# Designing a minibinder for a hydrogenase maturation protease

A leucine in one of the target's helices stands out at this site, with side chains from across the binder gathered around it. The target is a hydrogenase maturation protease from Planctomycetota, and the binder is a helical miniprotein of 73 residues. Every structure and binding verdict here comes from computation, not experiment.

Target sequence: MKSGALDHLILVVVGASLRGEMMDRPLGYRIADEIRQRLGKTSLWQTLVISDVLYLNDQRLTCLPTVSIGGPGVNNLAGVLYRELSPVLTVDGVLVVQMDPDQQDHRCSLWGMNHEQTVEALELFLKLGHLDHFLAGVTGQTQVK

Starting binder: MDYTFEELEQMDLDSLIELYIEKLMQNRGASEEQVQEFLAEFEDFSDETLHDMLVVIIHNIQLEKRTIDKFFN

Co-folded model of the target and the binder:
């Protein structure tokens, strides 16, 4: 079993299209920074930003805690999660913030119908404490900050 | 072979396109069909814009692979 290094890895997945790489990858880095701030510099947890193509082609990654950003038009994981994650924490008809409120599934998905709305979905995810809830479920520890 | 950001900036567009295809397939496991879907997006951008985008994207694909390999080795 080679999972020791992977026991404390959180993935942020962005779309590999040209638009996904140029527009959404910076949001991916922002999410990774927000995660690192909450977990602290001494945490064993690490966060990586990777493309949907790499994630979906490597079964070792698909079992890891994951934040997907960008809609299904640019990010294939968003399409998968839209069909597979049951409860959806959405702002009706405009923004998608998908996360299992019981944290039995440690994959979540953030997007809107365009880039500006994807930014708004990320802002809502942060503002309403959903990232903190996700991290508590993933790590088993309540985030203070 | 990995290239620095400066080396990528100095490559012409045709060379960057060839390298982009190689990195998608070798580093990310993209199928030929997936590569064609990504290439179809190229027509949306001027050559100058596409050049600058591919420099950034190839650099990121290289970093992504190096980082993932660190966790599996």

That leucine is the target's L18. Nearby are the target's charged R19, E21 and R25, while its L48 and I50 offer a hydrophobic strand surface. Each trial makes one replacement in the binder and is compared with the reference, the best design so far.

## The faces of helices 2 and 4

What is the predicted effect of N27→Y on binding?

Result: Neutral. The binder's N27, in helix 2, only grazes target L54, and tyrosine does the same. The larger ring finds no new partner, so the starting design remains the reference.

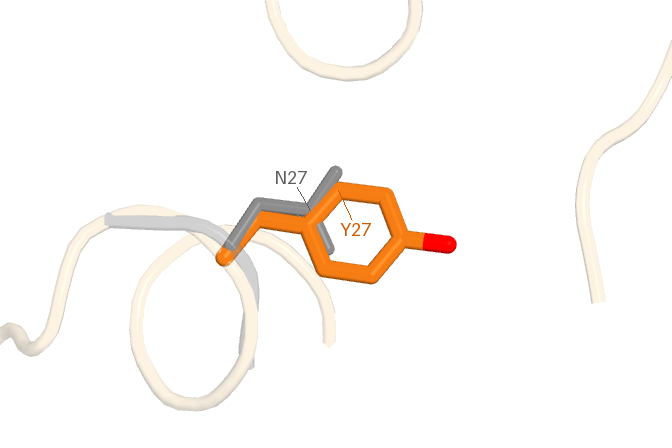
N27→Y, with no target residue near enough to draw; close-ups show the old side chain in gray, the new one in orange and target residues in blue. The close-ups each come from a single predicted structure, whose polar contacts are dashed; the text counts only contacts that most of the models share.

What happens to predicted binding in the L50→M variant?

Result: It likely stays put. In helix 4, the binder's L50 brushes target L18, whereas methionine makes no lasting contact. Binder E41 also loses its salt bridge and backbone hydrogen bond to target R19, and binder D44 stops leaning against that arginine, all without evident cost. Leucine stays.

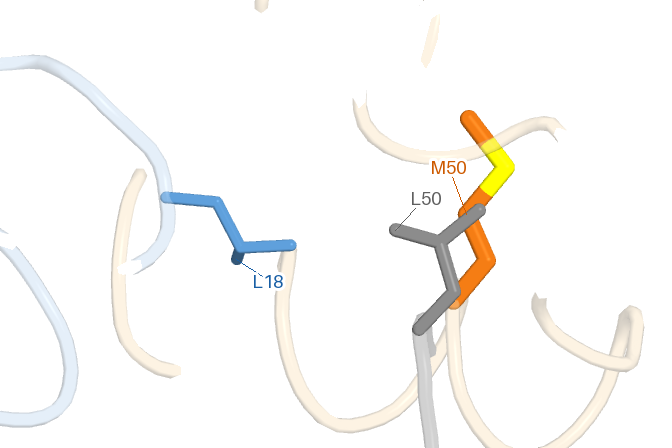
L50→M beside target L18.

Is any binding penalty expected from T67→E?

Result: None; the prediction is a bonus. Threonine and glutamate both rest against target L48 from helix 4, and binder I68 loses its contact with target I50. No new salt bridge appears, so the contacts do not explain the gain. T67→E joins the reference.

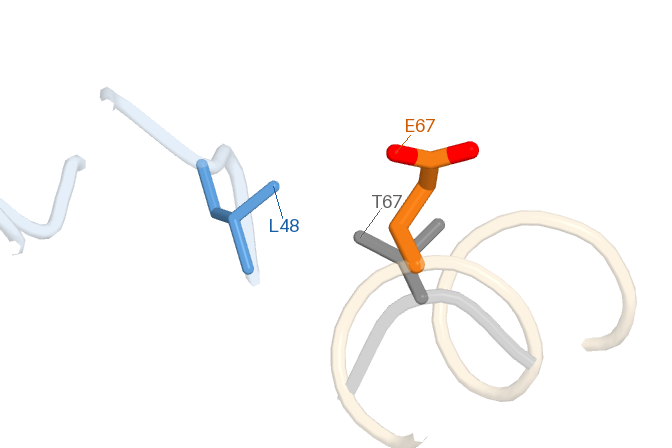
T67→E beside target L48.

## Helix 3 and the loop after it

How does F38→L change modelled binding?

Result: It boosts it. From helix 3, the binder's F38 lies against target A16, S17 and V53. Leucine keeps A16 and S17 but gives up V53, and binder Q34 gains a hydrogen bond to target N57. A smaller hydrophobic side chain may let this helix settle more comfortably. The reference now carries T67→E/F38→L.

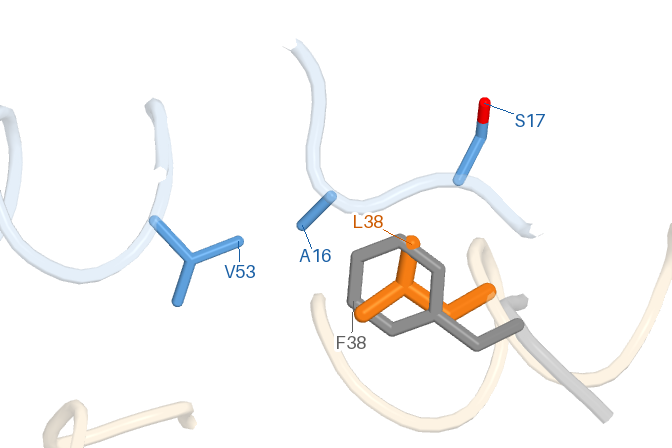
F38→L with target A16, S17 and V53.

What is the prediction for the effect of F45→I on binding?

Result: Neutral. The binder's F45, in the loop after helix 3, covers target L18 and R19, while isoleucine just reaches L18. Binder E41 loses its salt bridge and hydrogen bond to R19, and takes over from binder L38 against target S17. As with L50→M, the hold on R19 can loosen with little consequence. Phenylalanine is kept.

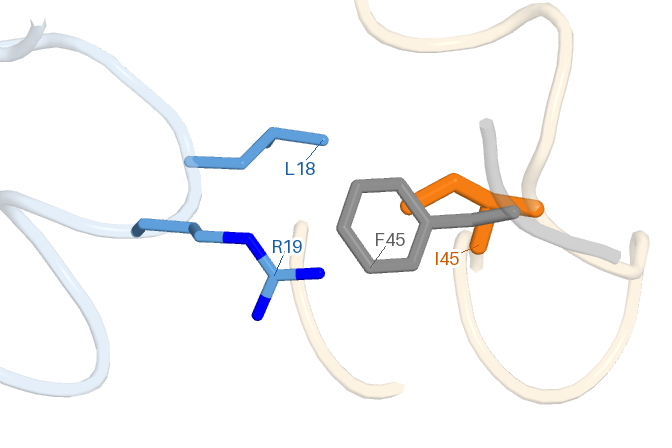
F45→I with target L18 and R19.

## Helix 4 and the arginine of helix 2

Where is binding expected to go in the F72→Y variant?

Result: It likely holds level. Near the end of helix 4, either ring sits against target L6, R60 and L61. Tyrosine's hydroxyl adds a hydrogen bond to target D58, but that bond may only replace one with water. The reference is unchanged.

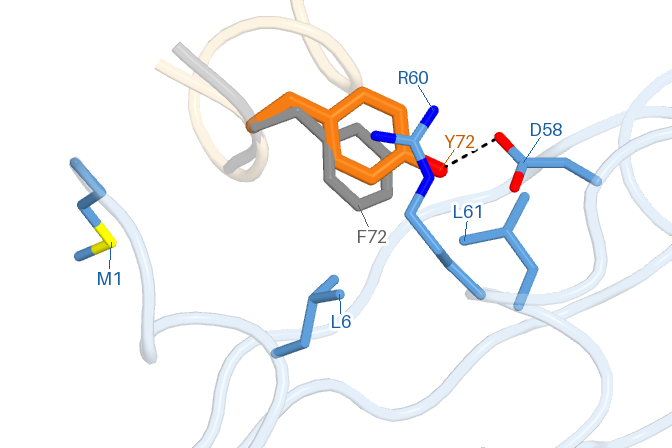
F72→Y with target L6, D58, R60 and L61.

Does I57→V carry a predicted binding penalty?

Result: None, and no bonus either. The binder's I57, in helix 4, contacts target L18, E21 and M22. Valine, one carbon shorter, loses M22, while binder N60 gains a hydrogen bond to target E21. The two changes may offset each other, and isoleucine stays.

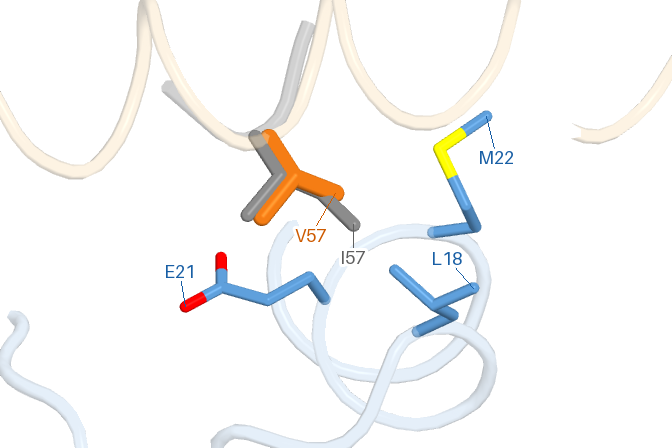
I57→V with target L18, E21 and M22.

Briefly, what does R28→K do to computed binding?

Result: It erodes it. The binder's R28, in helix 2, forms a salt bridge with target E21, hydrogen-bonds to target S51 and lies along target S51, V53 and L54. Its backbone also bonds to target N57. Lysine keeps everything except the salt bridge, and still sits near the like charge of target R25.

Arginine's longer reach and broad guanidinium group probably let it engage E21 and S51 together, offsetting the repulsion from R25. Positive charge alone seems insufficient, and the reference keeps arginine.

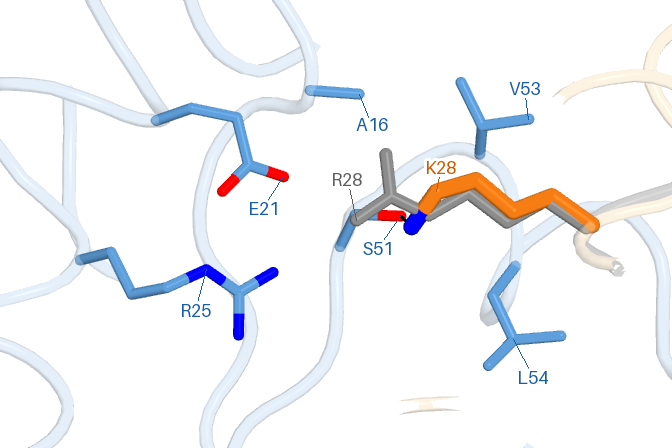
R28→K with target E21, R25, S51, V53 and L54.

What effect is E67→D predicted to have on binding?

Result: Neutral. Aspartate meets target L48 as glutamate does, and binder I68 picks up a contact with target L61. Since the two acids perform alike and glutamate is favored over threonine, negative charge may matter more than length here, though no charged partner is apparent. Glutamate remains.

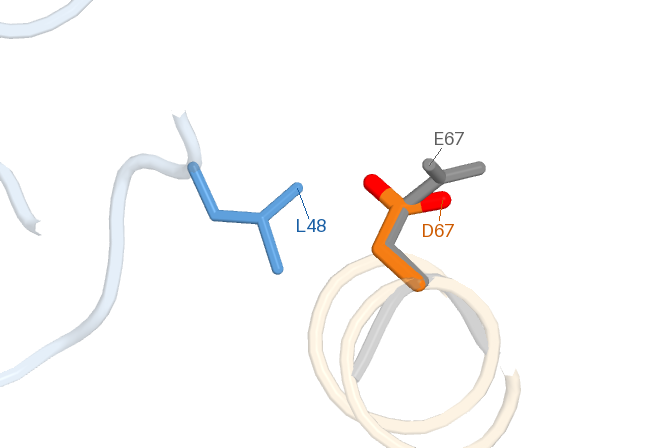
E67→D beside target L48.

What becomes of modelled binding in the F71→V variant?

Result: It likely stays where it is. The binder's F71, late in helix 4, spans target strand residues L9, Q46 and L48. Valine loses Q46 but keeps both leucines, which suggests that a modest hydrophobic contact is enough. The replacement is not carried forward.

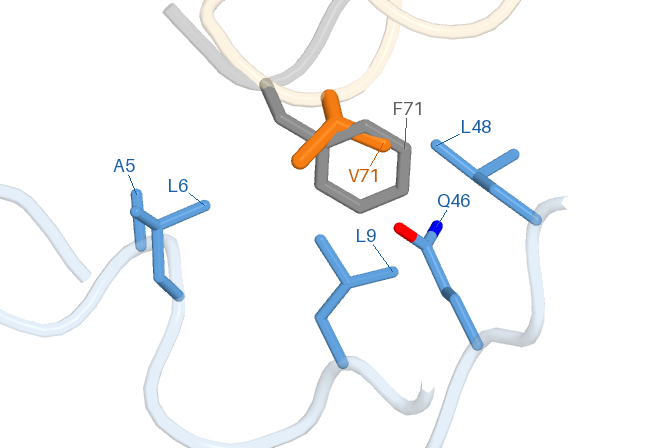
F71→V with target L9, Q46 and L48.

## Helix 3 and the loop before it

Any predicted binding penalty from E37→N?

Result: No penalty, and no gain. The binder's E37, in helix 3, makes only glancing contact with target N76, and asparagine has no consistent partner. Charge at this peripheral position seems to matter little, and the reference stands.

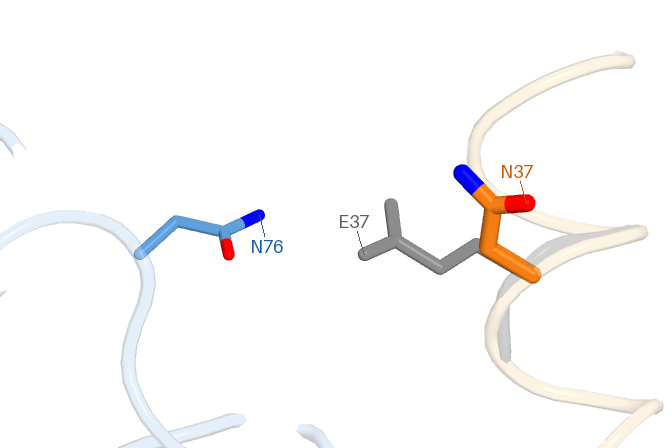
E37→N near target N76.

In short, how is A30→L expected to change binding?

Result: It weakens it. The binder's A30, in the loop between helices 2 and 3, lightly touches target V53 and N57. Leucine makes firmer contact with V53, but its neighbors lose out. Binder R28 parts from target L54, binder L38 leaves target A16, and binder Q34 loses its hydrogen bond to N57. The added bulk probably wedges this region away from the target, so alanine stays.

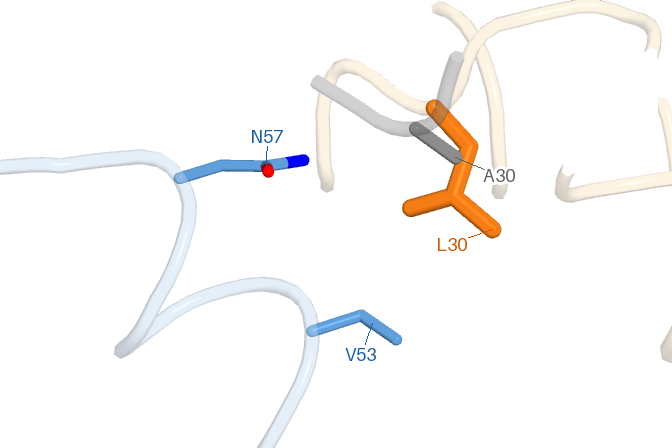
A30→L with target V53 and N57.

What verdict describes the predicted effect of L38→S on binding?

Result: Negative. The binder's L38 nestles against target A16 and S17, whereas small, polar serine maintains no contact. With leucine favored over both phenylalanine and serine, this spot appears to want a medium-sized hydrophobic side chain. Leucine is retained.

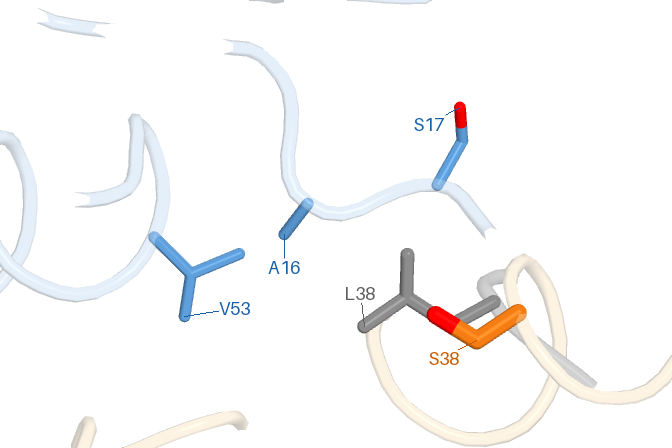
L38→S with target A16, S17 and V53.

What happens to computed binding in the Q34→D variant?

Result: It likely stays put. From helix 3, both glutamine and aspartate hydrogen-bond to target N57. With aspartate, binder R28 and G29 lose their backbone bonds to N57, while binder E41 gains contact with target S17. The bonding around N57 appears adaptable, and the reference keeps glutamine.

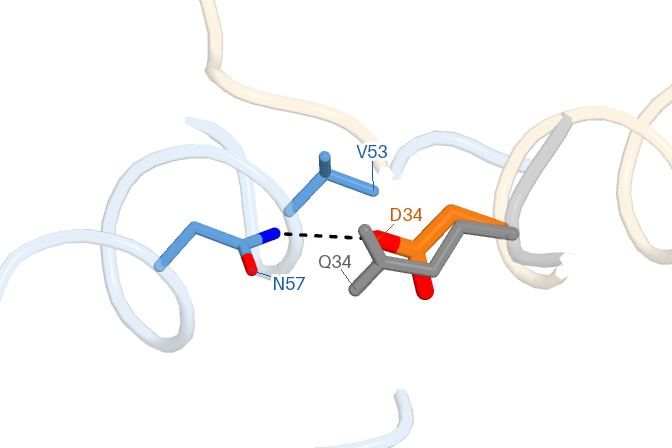
Q34→D with target V53 and N57.

Should any binding penalty be expected from E41→P?

Result: None is predicted, nor any bonus. The binder's E41, in helix 3, rests on target L18, hydrogen-bonds to the backbone of L18 and R19, and forms a salt bridge with R19. Proline keeps none of this. Binder D44 also loses its salt bridge to target R19, and binder F45 slips off that residue.

The contacts do not explain why so much loss is tolerated, though exposed salt bridges often contribute little. Glutamate stays.

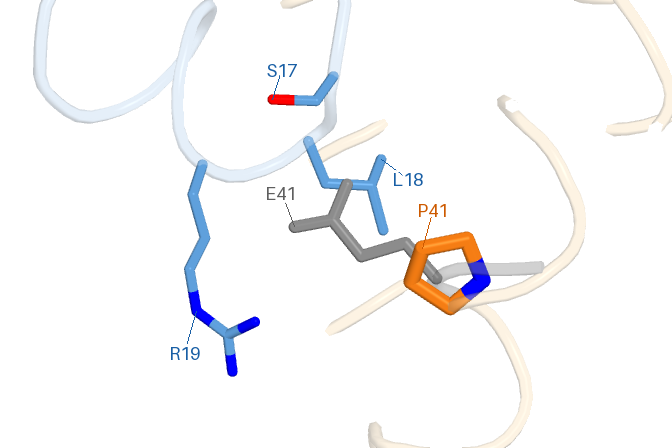
E41→P with target S17, L18 and R19.

How does G29→A change predicted binding?

Result: It leaves it as is. The binder's G29, in the loop after helix 2, hydrogen-bonds to target N57 through its backbone. Alanine preserves that bond, and its methyl group seems to fit without adding anything. Glycine is kept.

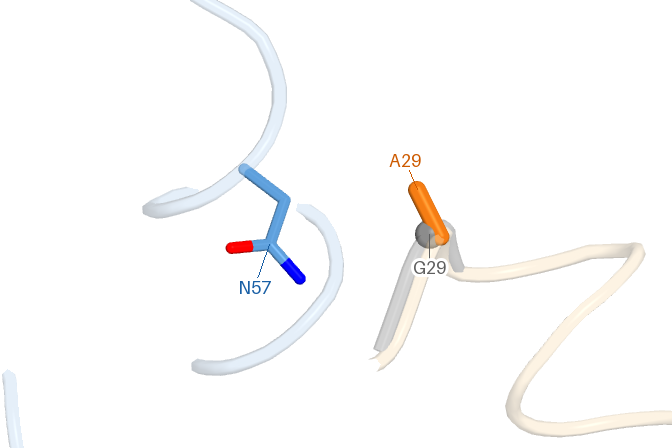
G29→A beside target N57.

## The whole interface

The best design is the T67→E/F38→L variant. It is predicted to bind better than the starting design, and its interface is modelled with confidence.

Final binder: MDYTFEELEQMDLDSLIELYIEKLMQNRGASEEQVQELLAEFEDFSDETLHDMLVVIIHNIQLEKREIDKFFN

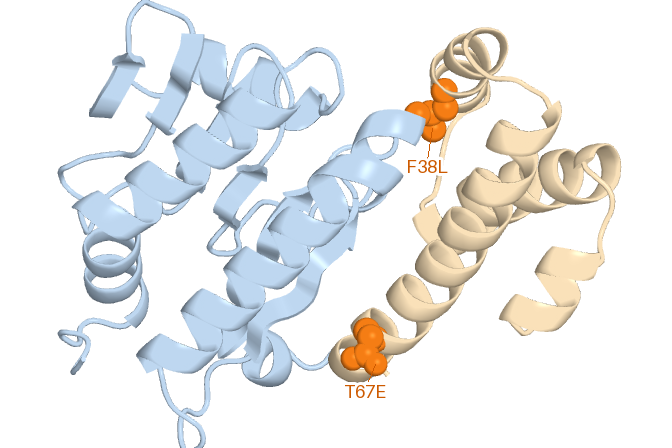
The final complex, with the target in pale blue, the binder in pale orange and the side chains that differ from the start as orange spheres.

What does this target want from a binder? The predictions favor arginine at binder position 28, reaching target E21 and S51, and a medium-sized hydrophobic residue such as leucine at 38, against target A16 and S17. They also favor a small residue at 30 and an acidic one at 67, although the reason for the latter is unclear.

In the model, binder F42, F45, M53, V56 and I57 cover the hydrophobic patch at target L18 and M22, while binder E64 pairs with target R25. Binder I68 and F71 meet the target's strand surface, and F72 lies against target L6, R60 and L61. Positions 45, 57 and 71 accept smaller hydrophobic residues, and 72 accepts tyrosine. Positions 42, 53, 56, 64 and 68 are untested, so their importance rests on contacts alone.

The salt bridges to target R19 appear dispensable, and an extra hydrogen bond to target D58 brings no computed benefit. The changes the predictions disfavor are lysine at binder position 28, a bulky residue such as leucine at 30, and a small polar residue such as serine at 38.